Q: What is the target, and where does the binder sit on it?

A: It is a ferritin/DPS domain-containing protein from Planctomycetota, possibly just one domain of it. The site spans helices and a loop, with a hydrophobic patch flanked by charged residues. All structures and binding outcomes here are computed predictions, not measurements.

Q: The target sequence is: MEDVCELLNDLLVIENRSLPMYLASARPWSGPEGAAAQAELSKIAVDQRRIVDILGGLIVSRGGMVDMGEFPMEFTDLHDLSVSFVLPQIIRRQRSDIVNIQRIAEQLSSDVACRSIAEEALGSAKGHLELLEELASARTVA

The starting minibinder, 66 residues long, is: GMEEIRKELVEKVKEIREKYGDKLTELEREDHKLDLIEEFYSKLKKNGITDNEEIEKMFREVLKDL

Computed backbone of the complex, before any changes:
Amino acid sequence: MEDVCELLNDLLVIENRSLPMYLASARPWSGPEGAAAQAELSKIAVDQRRIVDILGGLIVSRGGMVDMGEFPMEFTDLHDLSVSFVLPQIIRRQRSDIVNIQRIAEQLSSDVACRSIAEEALGSAKGHLELLEELASARTVA
Amino acid sequence: GMEEIRKELVEKVKEIREKYGDKLTELEREDHKLDLIEEFYSKLKKNGITDNEEIEKMFREVLKDL
Repeated sequence: MEDVCELLNDLLVIENRSLPMYLASARPWSGPEGAAAQAELSKIAVDQRRIVDILGGLIVSRGGMVDMGEFPMEFTDLHDLSVSFVLPQIIRRQRSDIVNIQRIAEQLSSDVACRSIAEEALGSAKGHLELLEELASARTVA
Repeated sequence: GMEEIRKELVEKVKEIREKYGDKLTELEREDHKLDLIEEFYSKLKKNGITDNEEIEKMFREVLKDL
């Protein structure tokens, strides 16, 4: 599969149905020690929504149909636990998403605009991972 | 109940420690911990155990040995 619109939809689903997107939308309770992590999840969700919007426009402009995807069912188990407790799981899934985003970006070499947004998504995801790792490290040091 | 599932988790931790000893990297240990959390949280919910504070406490206490 090398169709540009299929690749863009794969990337859109990663961004739109990530664990940060889920937890930012589903959280009624985060606990006092999880407040910084919850704030970071909200910022990540805003960043990812912007990329989803750009991807949707690119897909439509290339004659494709947008596929918003579905959240994995196992995410429903995680929103009942404290954000600080699931932070390592968030980090592990972020690492997996980065690998998949990089693979997609490499396959978009023939379309400058699509490759450019995929590279922006990759850089953003790496920055988010670093912040999440700093939050996890700061919590264990104190 | 919860005590039976806790004992099963303790046995799984012992099995991993016996299989690998102290040769796991920090990242590999974390992966094992996260896998165990996923498996055993599902078991706890299926058995009607929903006190998440006690569940988190159990995981922290047992998995620190890994």

How do they meet?

A: Through the binder's second and third helices. On helix 2, Asp31, Asp35 and Glu38 form salt bridges with target Arg92, Leu34, Ile37 and Tyr41 provide packing, and Lys45 pairs with target Asp77 and Asp80. On helix 3, Asn52 and Glu56 hydrogen-bond to the target loop running from Asp80 to Ser82, while Phe59 and Arg60 rest against target Phe85.

Q: What does the binder mutation Glu56Val do?

A: It is predicted to bind much more weakly than the start. Glu56 lies against target Leu81 and Phe85 and hydrogen-bonds to both the backbone and side chain of Ser82. Valine's side chain cannot make those bonds, which may be why no reliable bound arrangement emerges.

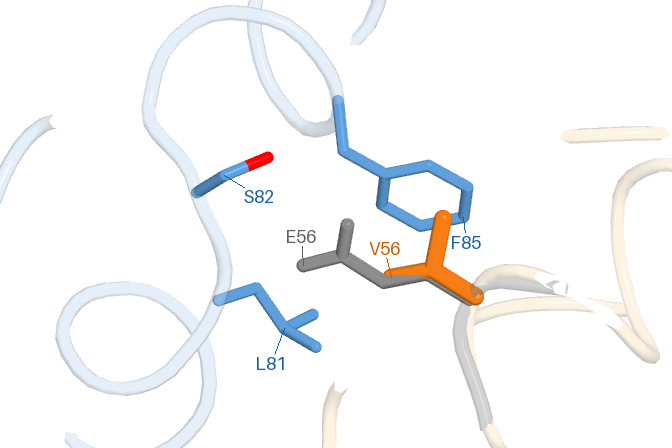
Glu56Val is overlaid on the earlier pose, with the old side chain gray, the new one orange, and target Leu81, Ser82 and Phe85 blue. Throughout, dashed lines are the polar contacts of just the one model drawn; the text goes by what most predictions agree on, which may be fewer bonds.

Q: And Glu38Tyr+Lys45Asn, both on helix 2?

A: The pair scores far below the start and cannot be placed with confidence. Glu38 engages target Gln89 and Arg92, and Lys45 the target's aspartates. Neutral replacements give up salt bridges at both positions, though their effects cannot be separated.

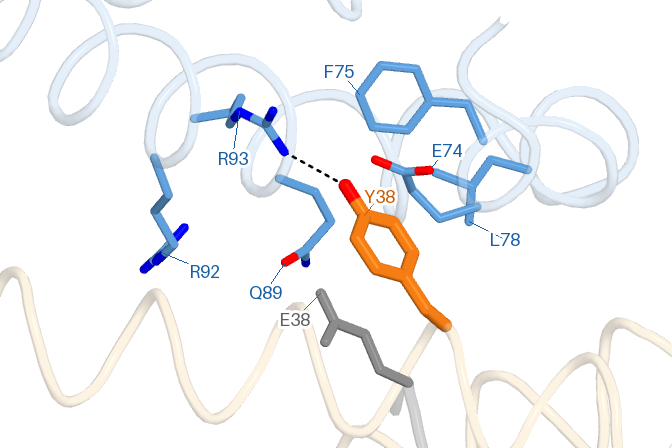
Glu38Tyr is shown near target Leu78, Gln89, Arg92 and Arg93.

Q: How about Glu38Thr+Glu56Arg?

A: It comes out far behind in the prediction, with no dependable pose. Threonine cannot form the salt bridge to target Arg92, and arginine puts a long hydrogen-bond donor where an acceptor meets target Ser82. Either could be responsible.

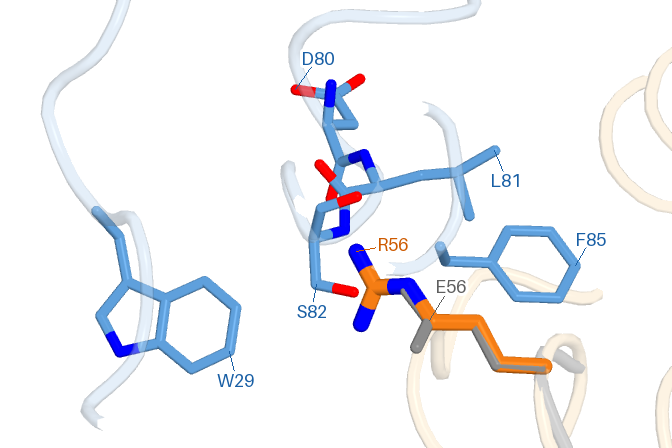
Glu56Arg is overlaid on the earlier pose beside target Asp80, Leu81, Ser82 and Phe85.

Q: What happens with Glu38Leu+Phe59Met?

A: This variant is predicted to bind more weakly than the start. Leu38 leaves target Gln89 and Arg92 for Leu78, while Met59 keeps the contact with target Phe85. Helix 2 seems to shift: binder Leu27 and Glu30 now reach target Arg92, while Leu34 loses its packing there and Asp31 its backbone hydrogen bond.

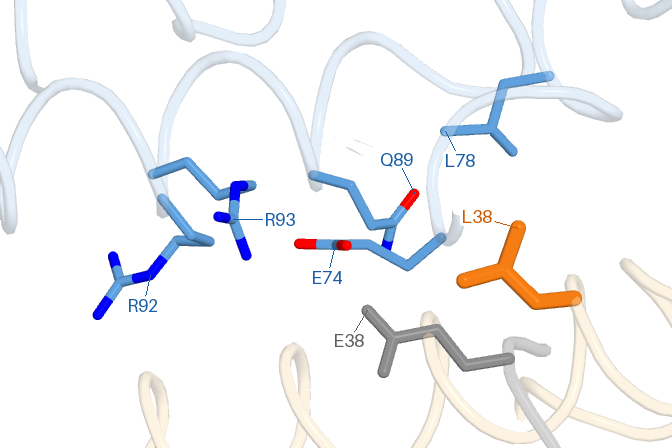
Glu38Leu appears with target Leu78, Gln89 and Arg92.

Q: What about Leu34Ile+Tyr41Val+Ser42Arg?

A: It comes out ahead in the prediction and becomes the best design so far. Ile34 packs against target Pro88, Gln89 and Arg92, as leucine does, and the smaller Val41 retains tyrosine's partners, target Asp77 and Leu81. Ser42 has no steady partner, whereas Arg42 grazes target Asp77. A better fit or the complementary charge could help, but no single mutation can take the credit.

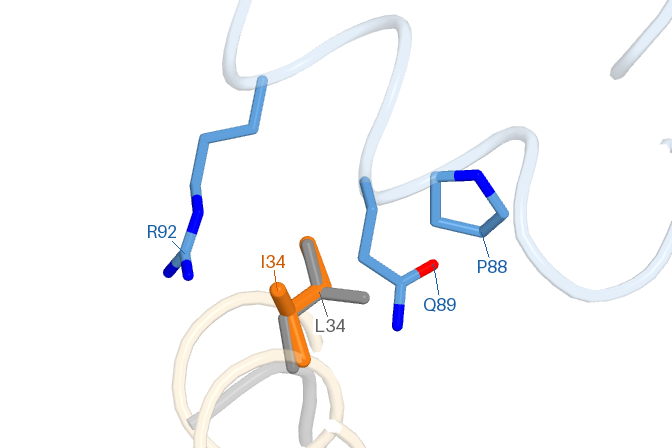
Leu34Ile is shown with target Pro88, Gln89 and Arg92.

Q: With those three carried forward, what does Glu38Ile do?

A: It scores far below the best design so far, and its placement is uncertain. Glu38 touches target Gln89 and pairs with Arg92. Isoleucine removes the charge, apparently without enough compensation in this setting.

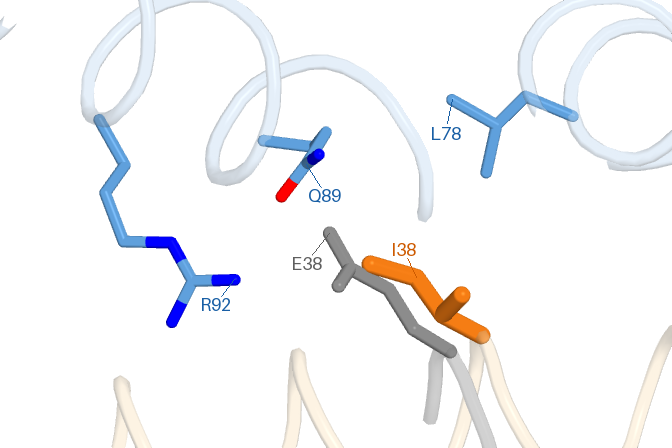
Glu38Ile is drawn beside target Leu78, Gln89 and Arg92.

Q: And the combination Glu38Ile+Asn52Ser?

A: That comes out behind in the prediction. Ile38 still touches target Gln89 but lacks the salt bridge. The shorter Ser52 keeps target Leu81 while losing Asp80, including the backbone hydrogen bond. These contacts do not explain why the setback is milder than with Glu38Ile alone.

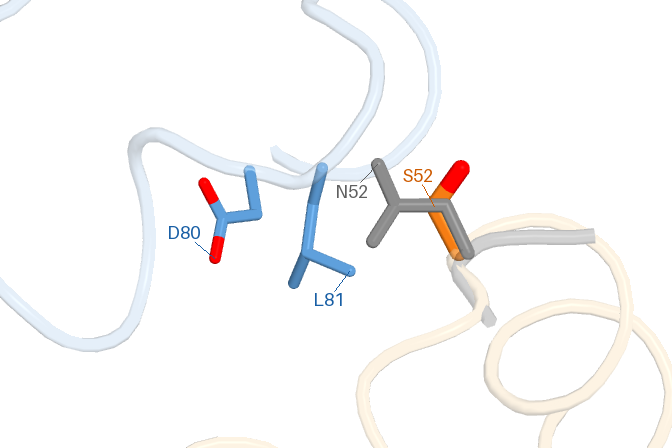
Asn52Ser appears with target Asp80 and Leu81.

Q: How does Lys45Leu fare?

A: It is predicted to bind more weakly. Lysine pairs with target Asp80 and hydrogen-bonds to the backbone of Asp77, whereas leucine merely rests against Asp77. Binder Val41 and Asn52 also lose touch with target Leu81. A hydrocarbon side chain seems poorly suited to this acidic patch.

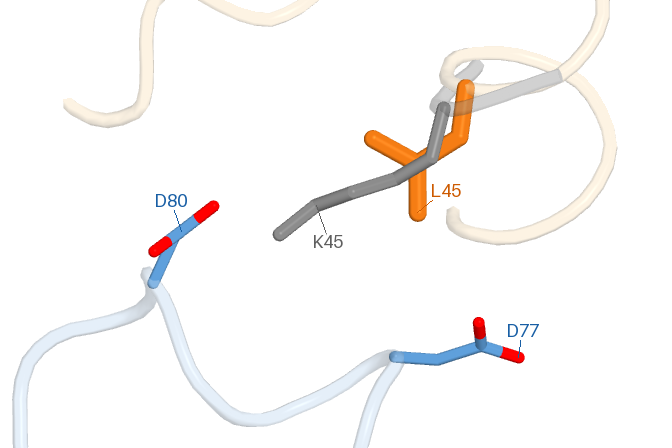
Lys45Leu is shown with target Asp77 and Asp80.

Q: What does Phe59Glu do on helix 3?

A: The design scores far below the best so far, with no convincing complex. Phe59 packs against target Phe85. Glutamate replaces that nonpolar contact with a charge that is probably costly to shield from water.

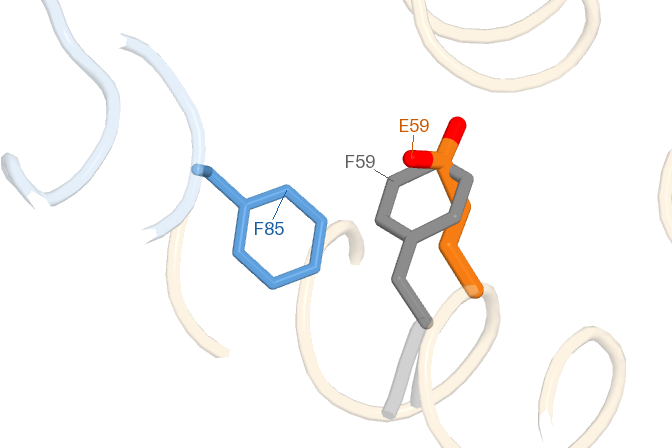
Phe59Glu is drawn next to target Phe85.

Q: And Glu30Gln+Asp31Ser+Arg42Ala?

A: This step comes out behind in the prediction. Asp31's salt bridge and backbone hydrogen bond with target Arg92 dwindle to a glancing contact from serine. Position 30 loses a faint contact with target Pro88, and position 42 still grazes target Asp77. Losing Asp31 is the likeliest cause, though it is not isolated.

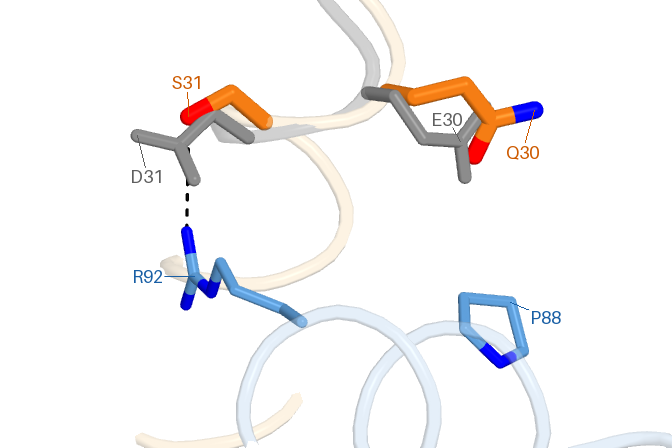
Asp31Ser and Glu30Gln appear with target Pro88 and Arg92.

Q: What about Leu27Glu, on helix 2?

A: It is predicted to bind more tightly and is carried forward. Neither residue contacts the target steadily, so the contacts do not explain the gain. Glutamate might suit a water-facing position better, or add long-range attraction to target Arg92.

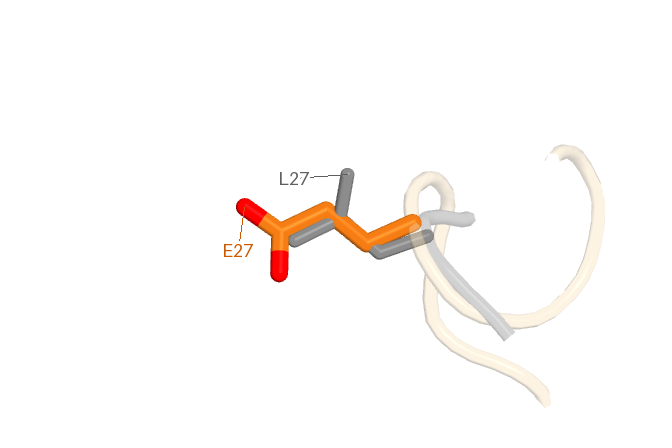
Leu27Glu is shown with no target residue near enough to draw.

Q: From that design, how does Val41Ala+Glu56Leu do?

A: It falls far behind in the prediction, and no trustworthy pose results. Alanine offers less surface than valine to target Asp77 and Leu81, and leucine cannot reproduce Glu56's hydrogen bonds to target Ser82. This echoes Glu56Val, although both mutations may contribute.

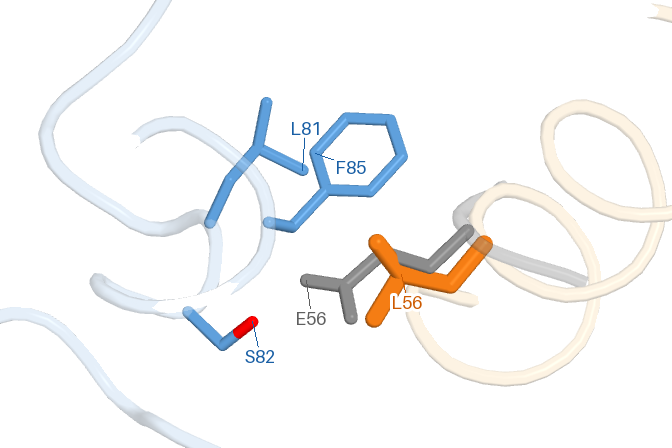
Glu56Leu is overlaid on the earlier pose near target Leu81, Ser82 and Phe85.

Q: What happens with Ile37His?

A: It is predicted to bind much more weakly. Histidine touches target Phe85, as isoleucine does, and new contacts appear elsewhere, including a salt bridge from binder Glu38 to target Arg93. The contacts give no clear explanation; perhaps the broad, polar ring fits poorly here.

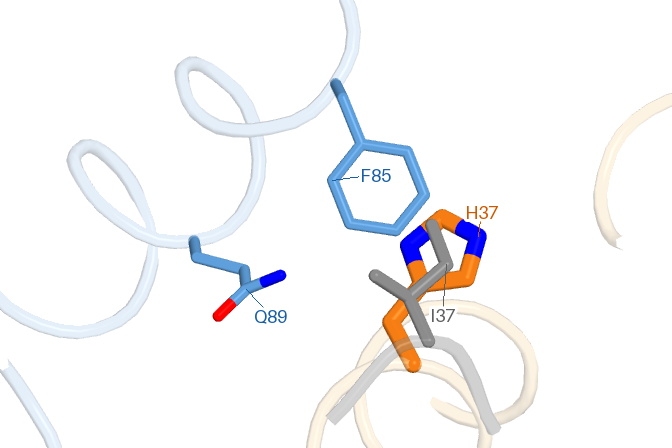
Ile37His is drawn with target Phe85 and Gln89.

Q: And Asp31Glu+Asn52Gln+Glu56Asp?

A: Together they score far below the best design so far. Each keeps its chemistry but changes length. Glu31 still pairs with target Arg92, and Gln52 moves its hydrogen bond from the backbone of target Asp80 to that of Leu81. Asp56 reaches the side chain of target Ser82 but misses its backbone, suggesting that reach matters along this loop.

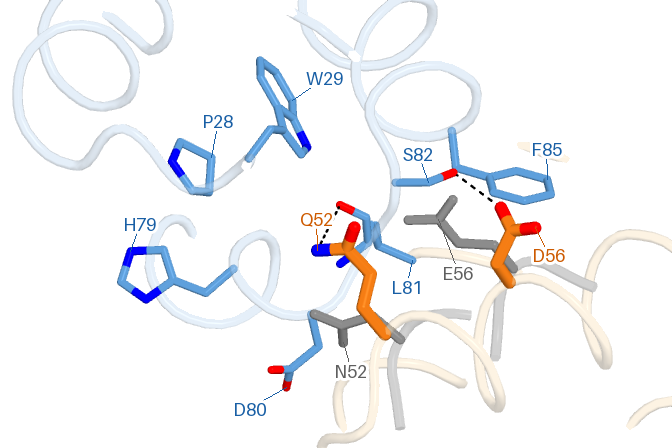
Asn52Gln and Glu56Asp appear with target Asp80, Leu81, Ser82 and Phe85.

Q: What does Asn52Ala do?

A: It scores about level with the best design so far, so Asn52 stays. Alanine keeps target Leu81 but gives up Asp80 and its backbone hydrogen bond. That bond appears dispensable, or is offset as binder Lys45 gains contacts with target Thr76 and Asp77, and binder Ile55 with target Leu81.

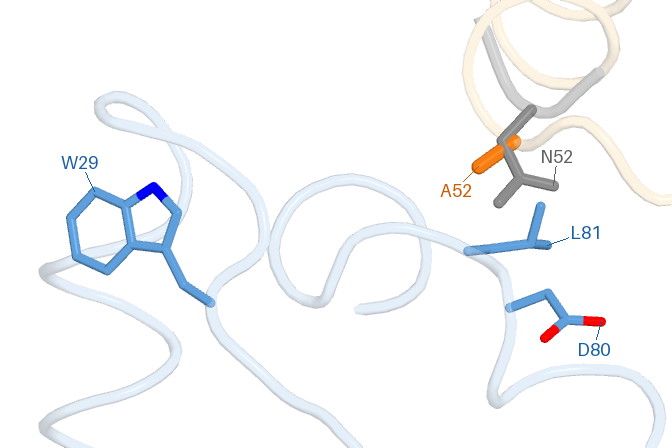
Asn52Ala is shown near target Trp29, Asp80 and Leu81.

Q: And Glu56Asp on its own?

A: The prediction puts it far behind. Aspartate keeps target Phe85 and the bond to Ser82's side chain, but again misses that residue's backbone. Binder Asn52 also loses its bond to target Asp80 and its packing against Leu81. Since the charge is unchanged, glutamate's extra methylene group probably supplies the reach needed to hold the loop.

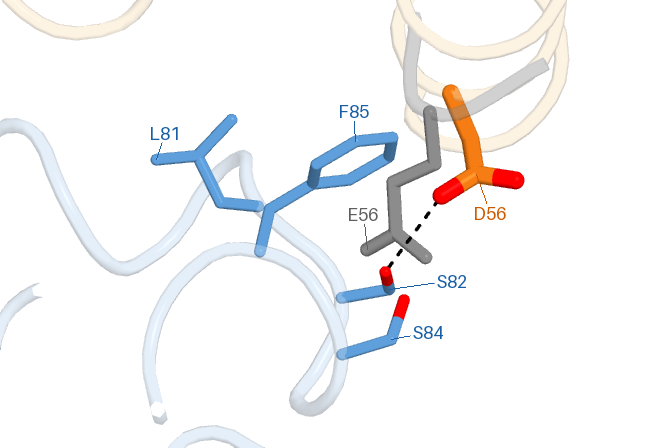
Glu56Asp is drawn with target Leu81, Ser82, Ser84 and Phe85.

Q: How about Lys45Glu?

A: It is predicted to bind far more weakly, with no well-defined placement. The lysine that pairs with target Asp80 becomes an acid, plausibly turning attraction into repulsion. That fits the milder loss with neutral leucine.

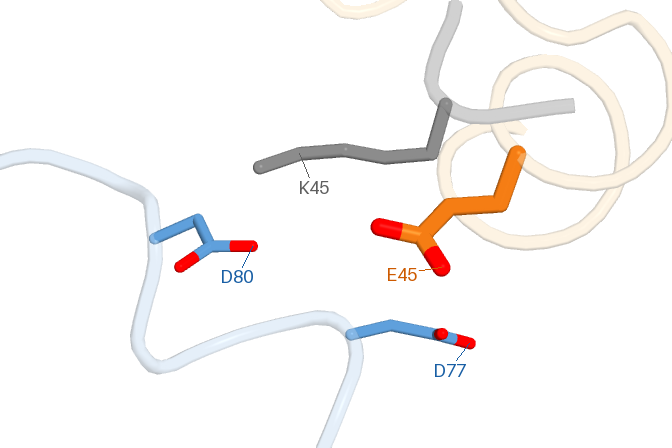
Lys45Glu appears beside target Asp77 and Asp80.

Q: What comes of Asp35Tyr?

A: It scores far below the best design so far. Asp35 forms a salt bridge with target Arg92, whereas tyrosine finds no lasting partner. A new backbone hydrogen bond between binder Ile34 and target Gln89 apparently cannot replace the charge pair.

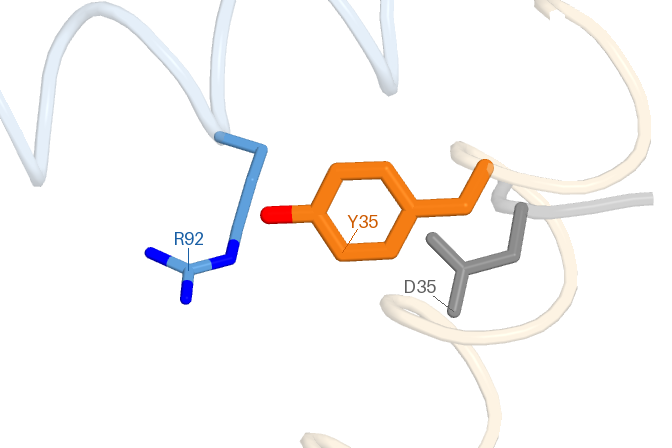
Asp35Tyr is shown with target Arg92.

Q: And Ile37Thr+Glu38Ile?

A: The pair comes out ahead in the prediction and is kept. Thr37 maintains the contact with target Phe85, while Ile38 trades the salt bridge to target Arg92 for packing against Gln89. Binder Val41 moves from target Asp77 to Phe85.

Glu38Ile alone scores poorly in the earlier design, so its value seems to depend on its surroundings. Threonine, branched like isoleucine but smaller, may let the helix settle differently. However, Ile37Thr is never tried alone, and Glu27 is now present too.

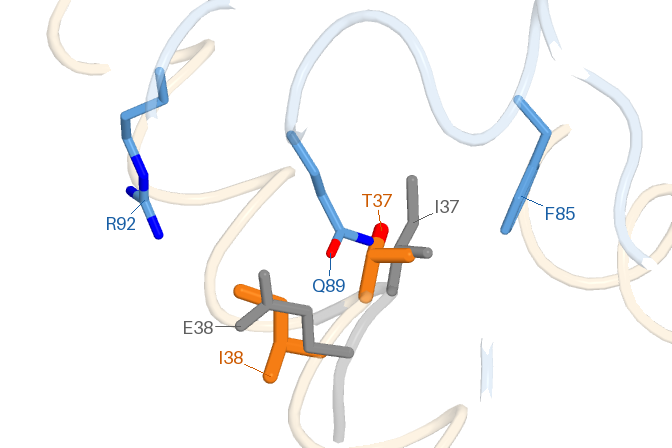
Ile37Thr and Glu38Ile are drawn with target Phe85, Gln89 and Arg92.

Q: Which design is best overall?

A: The one carrying Leu27Glu+Leu34Ile+Ile37Thr+Glu38Ile+Tyr41Val+Ser42Arg. It is predicted to bind much more tightly than the start, with a confidently modelled interface.

Its sequence is: GMEEIRKELVEKVKEIREKYGDKLTEEEREDHKIDLTIEFVRKLKKNGITDNEEIEKMFREVLKDL

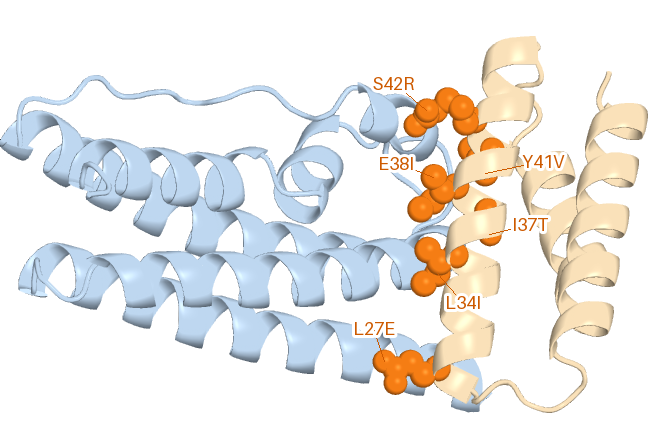
The whole final complex shows the target in pale blue and the binder in pale orange, with side chains that differ from the start as orange spheres.

Q: So what does this target want from a binder?

A: The predictions favor a nonpolar center held between polar anchors. On the binder, those anchors are Asp31 and Asp35 for target Arg92, Lys45 for target Asp80, and Glu56, long enough to reach both the backbone and side chain of target Ser82. In the best design, binder Arg42 also pairs with target Asp77.

In the center, they favor binder Phe59 with the compact Thr37 and Val41 around target Phe85, and binder Ile34 against target Pro88 and Arg92. Binder Ile38 is favored only in the design that also has Thr37 and Glu27; otherwise designs keeping Glu38 do better. Glu27 helps without a steady contact, and position 52 tolerates alanine.

They argue against shortening Glu56 or making it hydrophobic, removing or reversing the charge at 45, giving up the acids at 31 and 35, and placing glutamate at 59 or histidine at 37 beside target Phe85.